# Antibody recognition of a cold shock domain

The target was a cold shock domain-containing protein from Enterobacterales.

Target sequence (residues cited without a prefix): MNDGFINVYNELKGFGFIRRKKGRDLIFDYKDISMPYDNFEICRDLKVEFDVVKTPKGYRAINIRII

Starting antibody Fv (heavy chain H: and light chain L:, each numbered sequentially): VH: QVQLVQSGAEVKKPGSSVKVSCKASGGTDDNSDVSWVRQAPGQGLEWMGWIDIGNGETNYAQKFQGRVIITADESSNTAYMELNSLKSEDTAVYYCAKETYYDDSDGGYRGPDGFDIWGQGTMVTVSS VL: DIVLTQTPLSLPVSLGDQASISCRSSQSLEDPLGIDHLHWYLQKPGQSPKLLIYKASNRASGVPDRFSGSGSGTDFTLKISRVEAEDLGVYFCSQSDPFGHSTFGAGTKLELK

Predicted starting complex, target first:
């Protein structure tokens, strides 16, 4: 199971990077986060679980769940 | 402090394959990515691909997709680059290189930050 | 692929001269956070490249302060305030994206007049 924390989030552009124990930070789009409730704010240091997918550009985080 | 030591020069025939090794030594490295970059005689630098030794993730330049296989052995901290179906145009010095993890206090992310550690290079000559 | 165009391709100098090398990108090199992933290397004959500047303007460890990088977006410059003999060689710019793909400029040879 992949886990880590949100290292960087650009709220204006709706994307960020997840820091994991090993490897590169993974880029993610806010649309790939399952919000736990309405008006939840995405911010640095949130602990997350996620899947890793390889796209033509490279690896990204998807199916992101806040824990 | 971290040093990259590559395997020795090779002479190959067209149509064959070459596998070059790159061993990291001299310390613990927070960035486990290794890239491969080649340079034909008198020419510029050409990035081929990378591997994360720690998790096995790979990414290849489109030009080499299907001909290059980059692998790693985490226990020996060694990366390998195999190039198949060699042609005379593949004659080059092949380098491995590592990127420095950037301090992300400036809003950065852990990813490519430039190659600050380079192996000594491995000359591969492809000739009949 | 992102194309990096360096000018000039050859730069004859006298020791003590200021030198300036340009790198122009076919696309903006800003990552999604606004950081320009443009790097500069020096390669001396028979040696591996050495990183001089990373992320447009940051000097790598051990690089003298006579080297400076500037620029953003598509236009970048490496300057050497006073050229010394050990600065002679070929300078490359490079770019990297968040997925680790890199490309290099063709190089600029810094050589004595």
């Amino acid at each position: 199971m992949n886990d880590g924390f949100i290292n960087v989030y650009n709220e204006l552009k709706g994307f960020g990077f997840i820091r994991r124990k090993k490897g590169r930070d993974l880029i993610f789009d806010y649309k790939d986060i399952s919000m736990p409730y309405d008006n939840f704010e995405i911010c640095r240091d949130l602990k997350v679980e996620f899947d890793v997918v390889k796209t033509p550009k490279g690896y990204r985080a998807i199916n992101i769940r806040i824990i | 402090q971290v040093q990259l030591v590559q395997s020795g020069a090779e002479v190959k025939k067209p149509g064959s394959s070459v596998k070059v090794s790159c061993k990291a030594s001299g310390g613990t490295d927070d960035n486990s990515d290794v890239s491969w970059v080649r340079q034909a005689p008198g020419q510029g630098l050409e990035w081929m691909g990378w591997i994360d030794i720690g998790n096995g993730e790979t990414n290849y330049a489109q030009k080499f997709q299907g001909r290059v296989i980059i692998t790693a052995d985490e226990s020996s901290n060694t990366a390998y680059m195999e190039l198949n179906s060699l042609k005379s145009e593949d004659t080059a010095v092949y380098y491995c290189a590592k990127e420095t993890y950037y301090d992300d206090s400036d809003g950065g992310y852990r990813g490519p930050d430039g190659f600050d550690i380079w192996g000594q290079g491995t000359m591969v000559t492809v000739s009949s | 692929d992102i194309v990096l165009t360096q000018t000039p391709l050859s730069l004859p100098v006298s020791l003590g001269d200021q030198a300036s090398i340009s790198c122009r990108s076919s696309q903006s090199l800003e990552d999604p956070l606004g950081i320009d992933h443009l790097h500069w290397y020096l390669q001396k004959p028979g040696q591996s490249p050495k990183l001089l500047i990373y992320k447009a303007s940051n000097r790598a460890s051990g690089v003298p302060d006579r080297f400076s990088g500037s620029g953003s977006g598509t236009d970048f410059t490496l300057k050497i305030s006073r050229v010394e003999a050990e600065d002679l060689g070929v300078y490359f710019c490079s770019q990297s994206d968040p997925f680790g793909h890199s490309t290099f400029g063709a190089g600029t040879k810094l050589e004595l007049k």

All structures were generated by modelling, and all effects on binding were predicted from them rather than measured.

## 1. H:D106S + L:P98I

The first candidate combined H:D106S in CDR-H3 with L:P98I in CDR-L3 and was predicted to bind more tightly than the starting antibody. L:Pro98 had rested against Phe17, whereas the branched isoleucine met Ile27, a natural aliphatic partner. H:106 lost a negative charge but held no persistent contact as either residue. The new hydrophobic pairing was a plausible source of the gain, although neither substitution was tested alone. Both were carried into the working design.

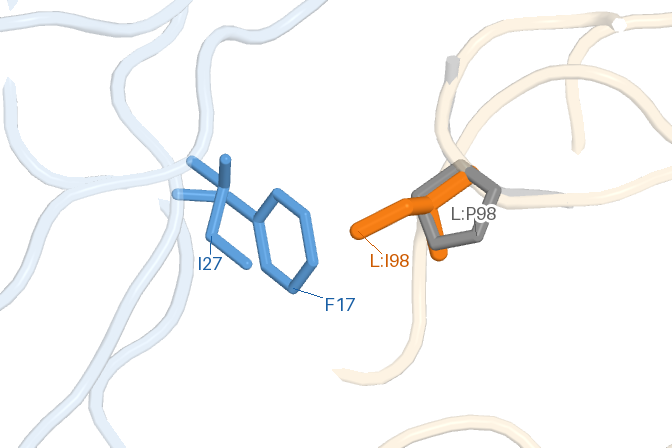
L:P98I beside target Phe17 and Ile27, with the old side chain in gray, the new one in orange and target residues in blue. These views use one predicted model apiece and draw its polar contacts as dashes; some don't hold up in repeat predictions, and the text doesn't count them.

## 2. L:F99L

With L:F99L in CDR-L3, the antibody was expected to be a weaker binder than the working design. L:Phe99 had lain against Ile27, Lys57 and Gly58, and leucine kept only Lys57. Hydrophobicity alone seemed insufficient, probably because the broad ring was needed to span the target's strand and loop. Phenylalanine stayed.

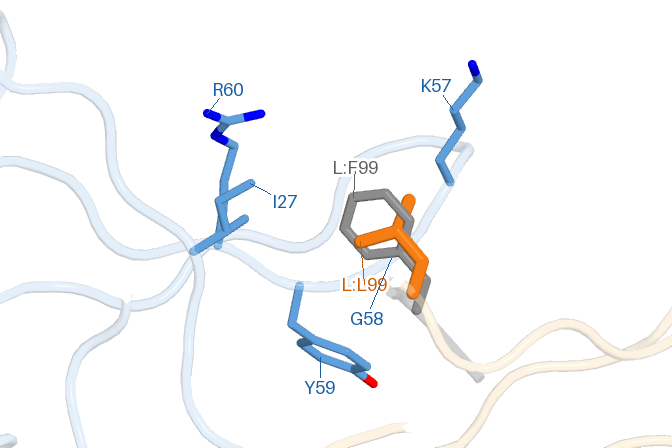
L:F99L with target Ile27, Lys57, Gly58, Tyr59 and Arg60.

## 3. L:F99Y

At the same position, L:F99Y left predicted binding about the same. Tyrosine preserved the ring's contacts with Ile27, Lys57 and Gly58, supporting the case for an aromatic side chain. It added a hydrogen bond to Arg60, which may only have repaid the cost of taking polar groups out of water. The substitution was not adopted.

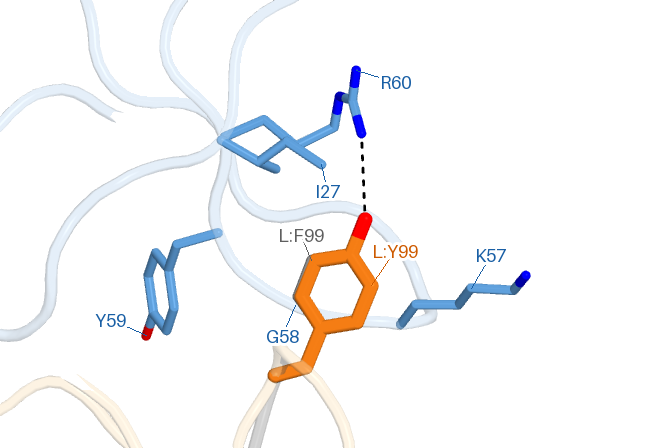
L:F99Y among target Ile27, Lys57, Gly58, Tyr59 and Arg60.

## 4. H:Y109E

The CDR-H3 candidate H:Y109E ranked level with the working design and was set aside. H:Tyr109 had leaned on Asp25, while glutamate only grazed Arg19 and formed no salt bridge. Either the ring's contact contributed little, or a loose attraction to the arginine made up for its loss.

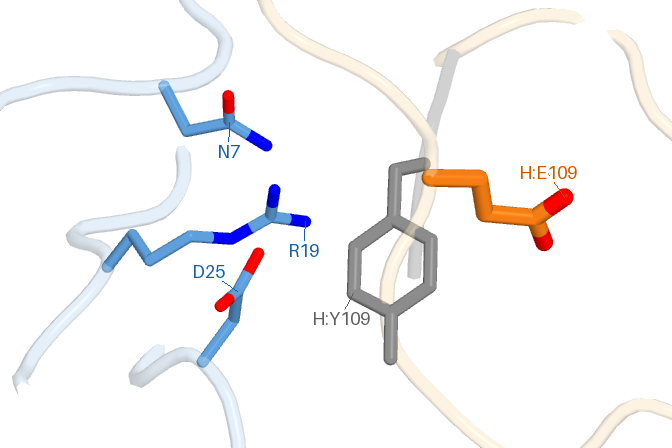
H:Y109E with target Asn7, Arg19 and Asp25.

## 5. H:S105F

H:S105F, also in CDR-H3, was expected neither to help nor to hurt. Neither serine nor phenylalanine engaged the target consistently, so the added hydrophobic surface found no partner. Elsewhere, L:Leu33 lost its contact with Phe15 without an evident net penalty. Serine was retained.

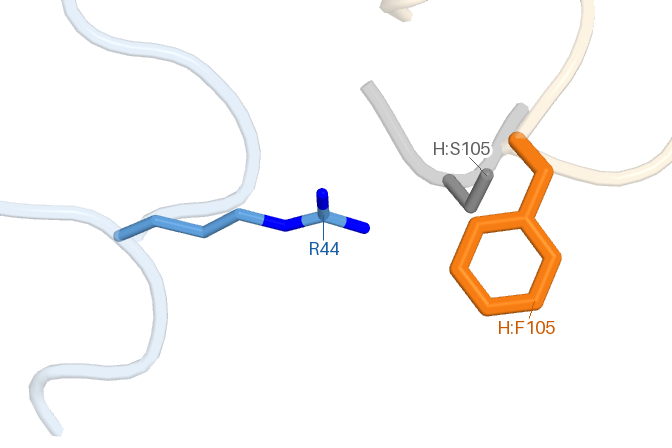
H:S105F shown with target Arg44.

## 6. L:P32L

Predicted affinity was essentially unchanged by L:P32L in CDR-L1. Proline had touched Phe15 and made a backbone hydrogen bond to Lys13. Leucine spread across Val8, Asn10, Phe15 and Phe17, with its backbone bonding to Asn10 instead. Its neighbor L:Leu33 lost Phe15, however, so the loop may have traded one fit on this largely hydrophobic patch for an equivalent one. The working design kept proline.

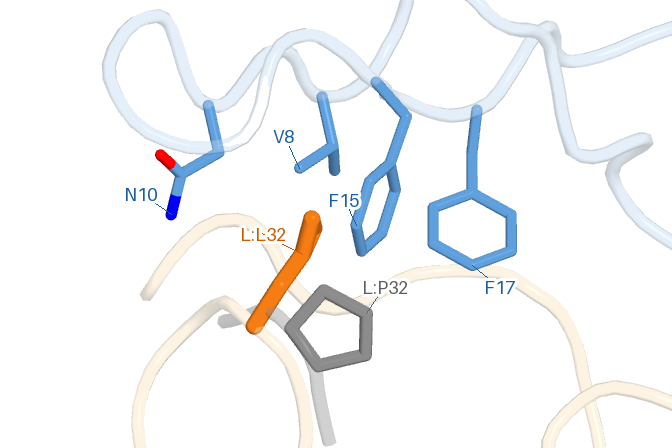
L:P32L against target Val8, Asn10, Phe15 and Phe17, with the old binder laid onto the new pose.

## 7. H:D33G + H:E57R

The candidate pairing H:D33G in CDR-H1 with H:E57R in CDR-H2 was predicted to bind far more weakly. H:Asp33 had formed a salt bridge with Arg24, and H:Glu57 had paired with Arg20 while lying against Tyr59. The altered antibody could not be placed reliably on the target, so its contacts were unknown. Removing both acids and adding a positive charge probably spoiled the match to this basic surface, but the loss could not be assigned to either substitution. Both were discarded.

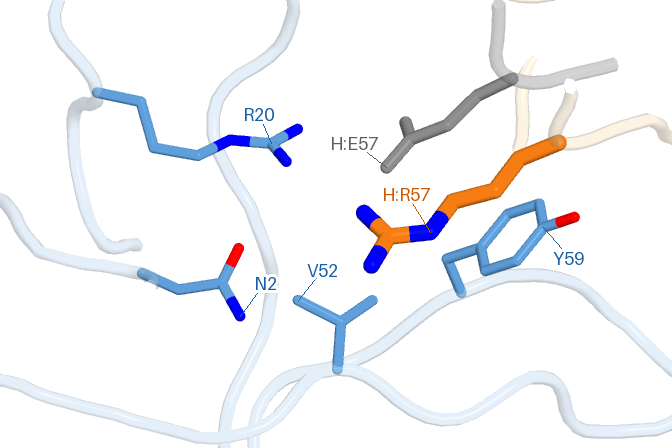
H:E57R with target Asn2, Arg20, Val52 and Tyr59.

## 8. H:G107E

H:G107E in CDR-H3 made no appreciable difference to predicted binding. Glycine had brushed Asn7, Val8 and Arg44, and glutamate made no lasting contact at all. A nearby arginine was evidently no guarantee of a salt bridge, and the substitution was not kept.

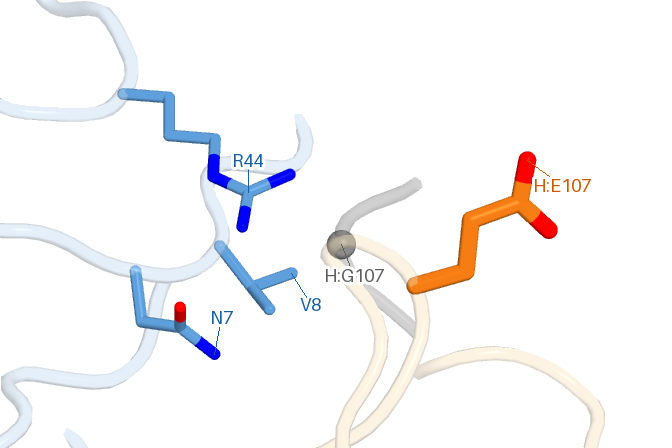
H:G107E shown with target Asn7, Val8 and Arg44.

## 9. H:S105E

A candidate carrying H:S105E was expected to be neither a stronger nor a weaker binder. Like serine and phenylalanine, glutamate found no regular partner on the target. Similar results for small polar, aromatic and acidic residues suggested that this CDR-H3 position lay outside the functional interface. Serine again remained.

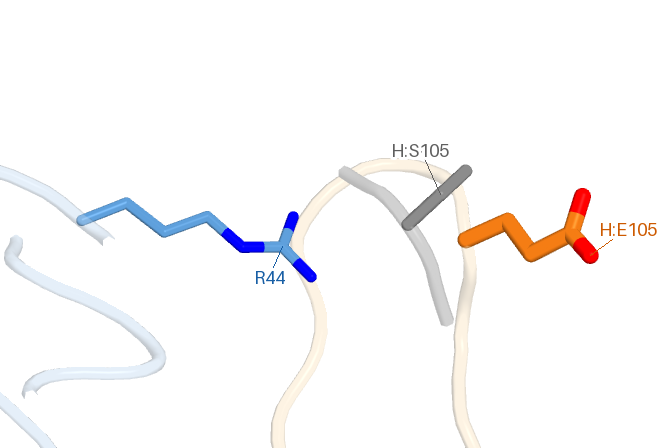
H:S105E with target Arg44.

## 10. H:S106Q

At the adjacent position, H:S106Q ranked about the same as the working design and was not taken forward. Glutamine offered a longer reach and an amide for hydrogen bonding, yet it engaged the target no more steadily than serine had.

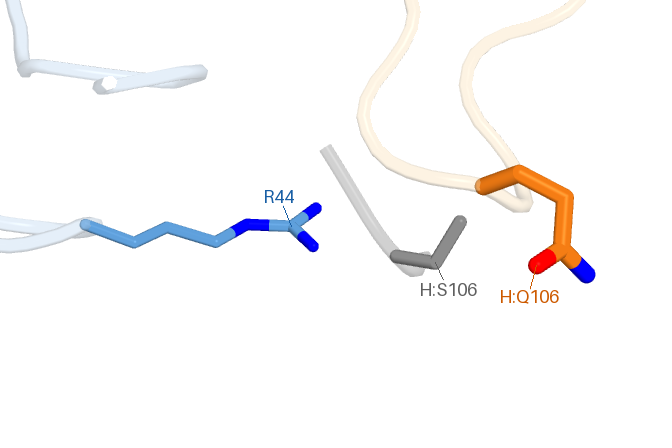
H:S106Q drawn with target Arg44.

## 11. H:N55P

With H:N55P in CDR-H2, the antibody was predicted to bind about as tightly as before. Asparagine had skimmed Arg20, Lys22 and Gly23, whereas proline settled against Arg20 and Gly23. Nearby, H:Asp52 gained a salt bridge with Arg20, contact with Gly23 and a hydrogen bond to the Arg24 backbone. L:Ile98 lost Ile27, though, so gains in one region may have been offset in another. Asparagine was kept.

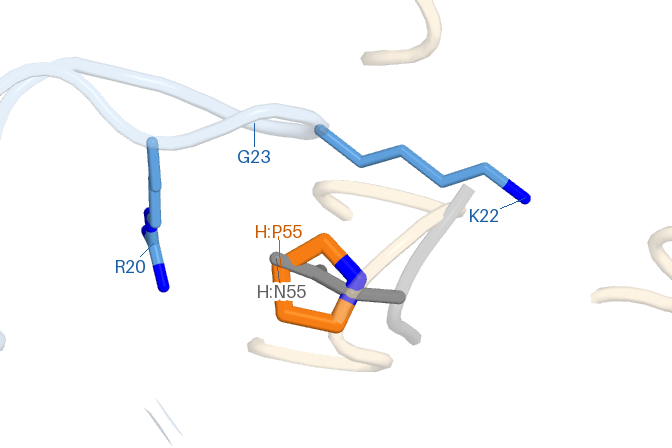
H:N55P beside target Arg20, Lys22 and Gly23.

## 12. H:P112T + L:F99L

Combining H:P112T in CDR-H3 with L:F99L was expected to hurt binding. Threonine, like proline, made only glancing contact with Arg24. Leucine again held Lys57 but gave up Ile27 and Gly58. Since L:F99L had ranked lower by itself, it was the likelier cause, and threonine did not rescue it. Neither substitution was adopted.

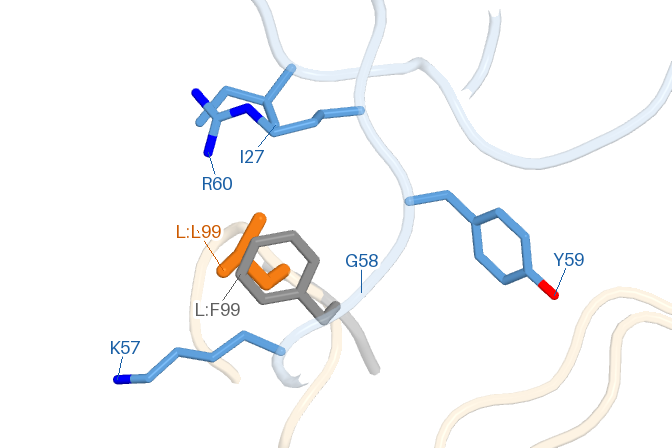
L:F99L in the paired candidate, with target Ile27 and Lys57 through Arg60.

## 13. H:P112S

The candidate with H:P112S was expected to be a stronger binder. Where proline had scarcely reached Arg24, serine formed a hydrogen bond to it. A small hydroxyl-bearing side chain suits arginine's hydrogen bond donors, and removing the proline ring may also have let CDR-H3 adjust. Threonine had made no such bond, perhaps because of its extra methyl group, though it was never tested alone. H:P112S joined the working design.

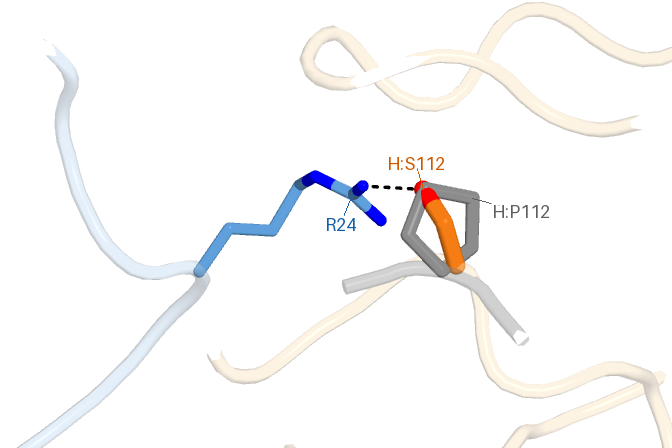
H:P112S next to target Arg24.

## 14. H:N59F

H:N59F in CDR-H2 ranked higher than the updated working design and was carried forward. Asparagine had hydrogen-bonded to the Lys57 backbone, while phenylalanine lay along Pro56, Lys57 and Gly58. Proline, glycine and the aliphatic part of lysine offer a good surface for a flat ring, and covering it probably outweighed the lost bond. Elsewhere, H:Asn55 gained a hydrogen bond to the Lys22 backbone and H:Thr58 lost one to Lys54.

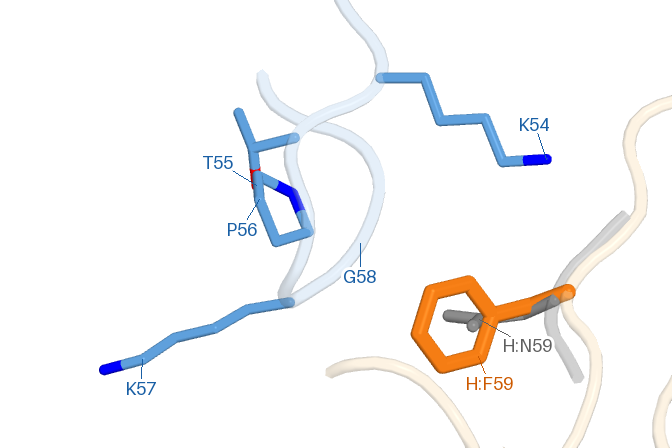
H:N59F alongside the target segment from Lys54 to Gly58.

## 15. H:Y102L

No real change in affinity was predicted for H:Y102L in CDR-H3. Neither tyrosine nor leucine maintained contact with the target, which probably explained why losing an aromatic ring was tolerated here, unlike at L:99. Tyrosine stayed in place.

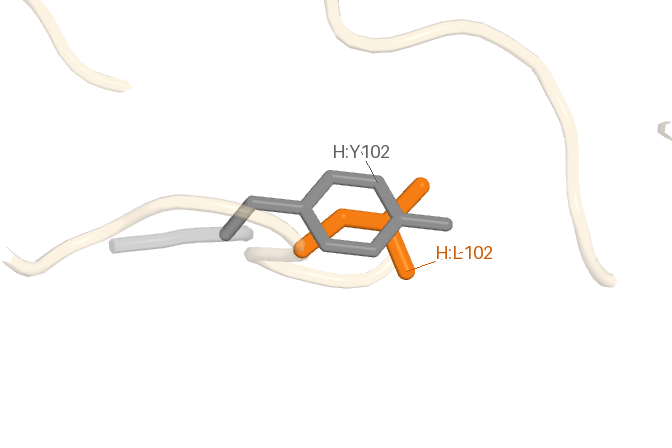
H:Y102L, with no target residue close enough to be drawn.

## 16. H:D33T + L:S96T

Together, H:D33T in CDR-H1 and L:S96T in CDR-L3 were expected to have little effect. H:Thr33 lost the aspartate's salt bridge and close packing with Arg24, while L:96 had no stable contact in either form. That salt bridge thus appeared dispensable in a design containing H:Ser112, although compensation by the light-chain substitution could not be excluded. The pair was not kept.

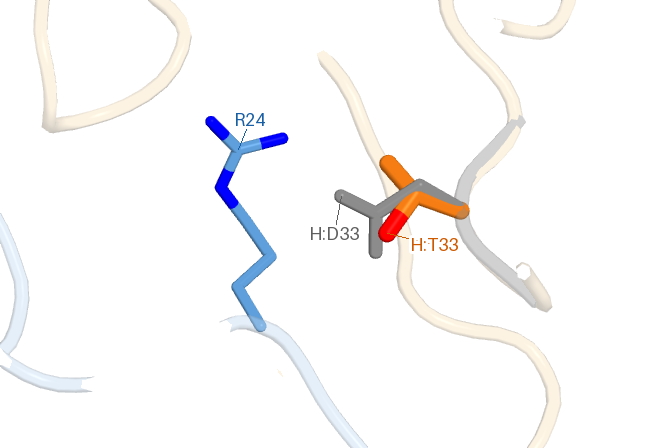
H:D33T beside target Arg24.

## 17. H:E57D

The antibody bearing H:E57D in CDR-H2 was predicted to bind more weakly. Aspartate preserved the charge and the contact with Tyr59 but lost the salt bridge to Arg20, presumably because it was a methylene group too short. Lys22 also lost its backbone hydrogen bond with H:Asn55 and its salt bridge with framework residue H:Glu74. New backbone hydrogen bonds, from H:Asp30 to Gly23 and from H:Arg110 to Asp25, apparently did not compensate. Glutamate was retained.

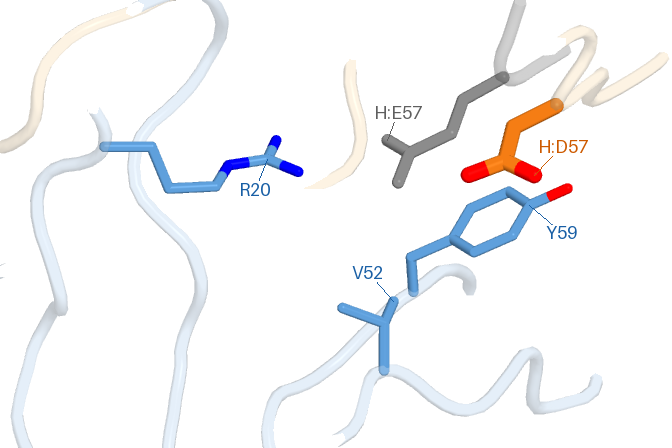
H:E57D with target Arg20, Val52 and Tyr59.

## 18. H:Y101R + H:D104S

The CDR-H3 candidate H:Y101R + H:D104S ranked alongside the working design and was not adopted. H:Tyr101 had only brushed Gly23, and H:Asp104 no longer held the contacts with Asn7, Arg19 and Arg44 seen in the starting model. Neither replacement engaged the target consistently. H:Tyr102 gained packing and a hydrogen bond with Arg19 while H:Ser112 lost its bond to Arg24, changes that may have cancelled.

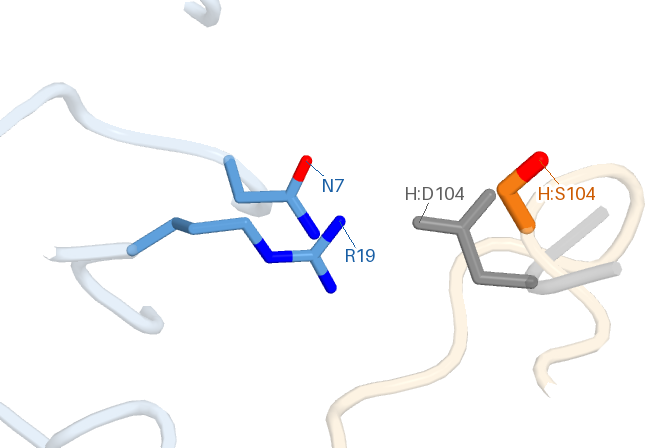
H:D104S shown with target Asn7 and Arg19.

## The resulting design

The best design overall was candidate 14, which carried H:N59F + H:D106S + H:P112S + L:P98I. It was predicted to bind far more tightly than the starting antibody, and its interface was modelled with moderate confidence.

Final sequence: VH: QVQLVQSGAEVKKPGSSVKVSCKASGGTDDNSDVSWVRQAPGQGLEWMGWIDIGNGETFYAQKFQGRVIITADESSNTAYMELNSLKSEDTAVYYCAKETYYDDSSGGYRGSDGFDIWGQGTMVTVSS VL: DIVLTQTPLSLPVSLGDQASISCRSSQSLEDPLGIDHLHWYLQKPGQSPKLLIYKASNRASGVPDRFSGSGSGTDFTLKISRVEAEDLGVYFCSQSDIFGHSTFGAGTKLELK

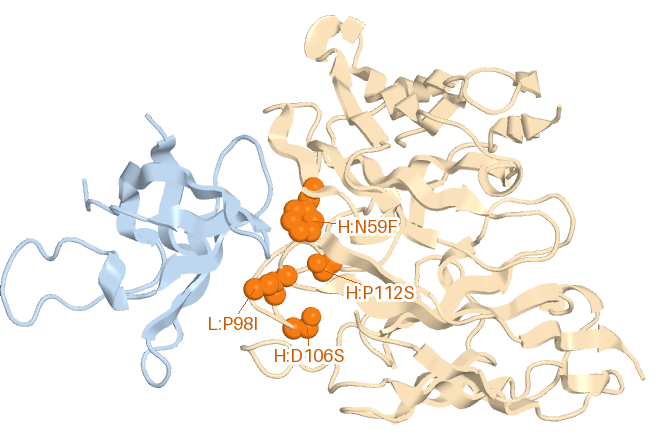
The whole final complex, with the target in pale blue, the binder in pale orange and side chains that differ from the start as orange spheres.

## What the target wants from a binder

The predictions favored aromatic rings against the target loop around Lys57: phenylalanine at H:59, and phenylalanine or tyrosine at L:99, where the ring also reached Ile27. Nonpolar residues covered the adjoining patch, with L:Leu33 on Val8, Phe15 and Phe17, and L:Pro32 on Phe15. L:Ile98 lay on Phe17 and Ile27 in the final model, though it was favored only in combination with H:D106S.

Along the basic stretch from Arg20 to Arg24, the predictions favored polar side chains of suitable reach, especially glutamate at H:57 for Arg20 and serine at H:112 for Arg24. H:Asp33 also paired with Arg24, but appeared more replaceable.

The changes to avoid were leucine at L:99, a shorter acid at H:57, and the combination of H:D33G with a charge reversal at H:57. Adding bulk or charge at H:105 to H:107 brought no predicted benefit, and neither did new contacts at L:32 or H:55 that came at the expense of existing ones.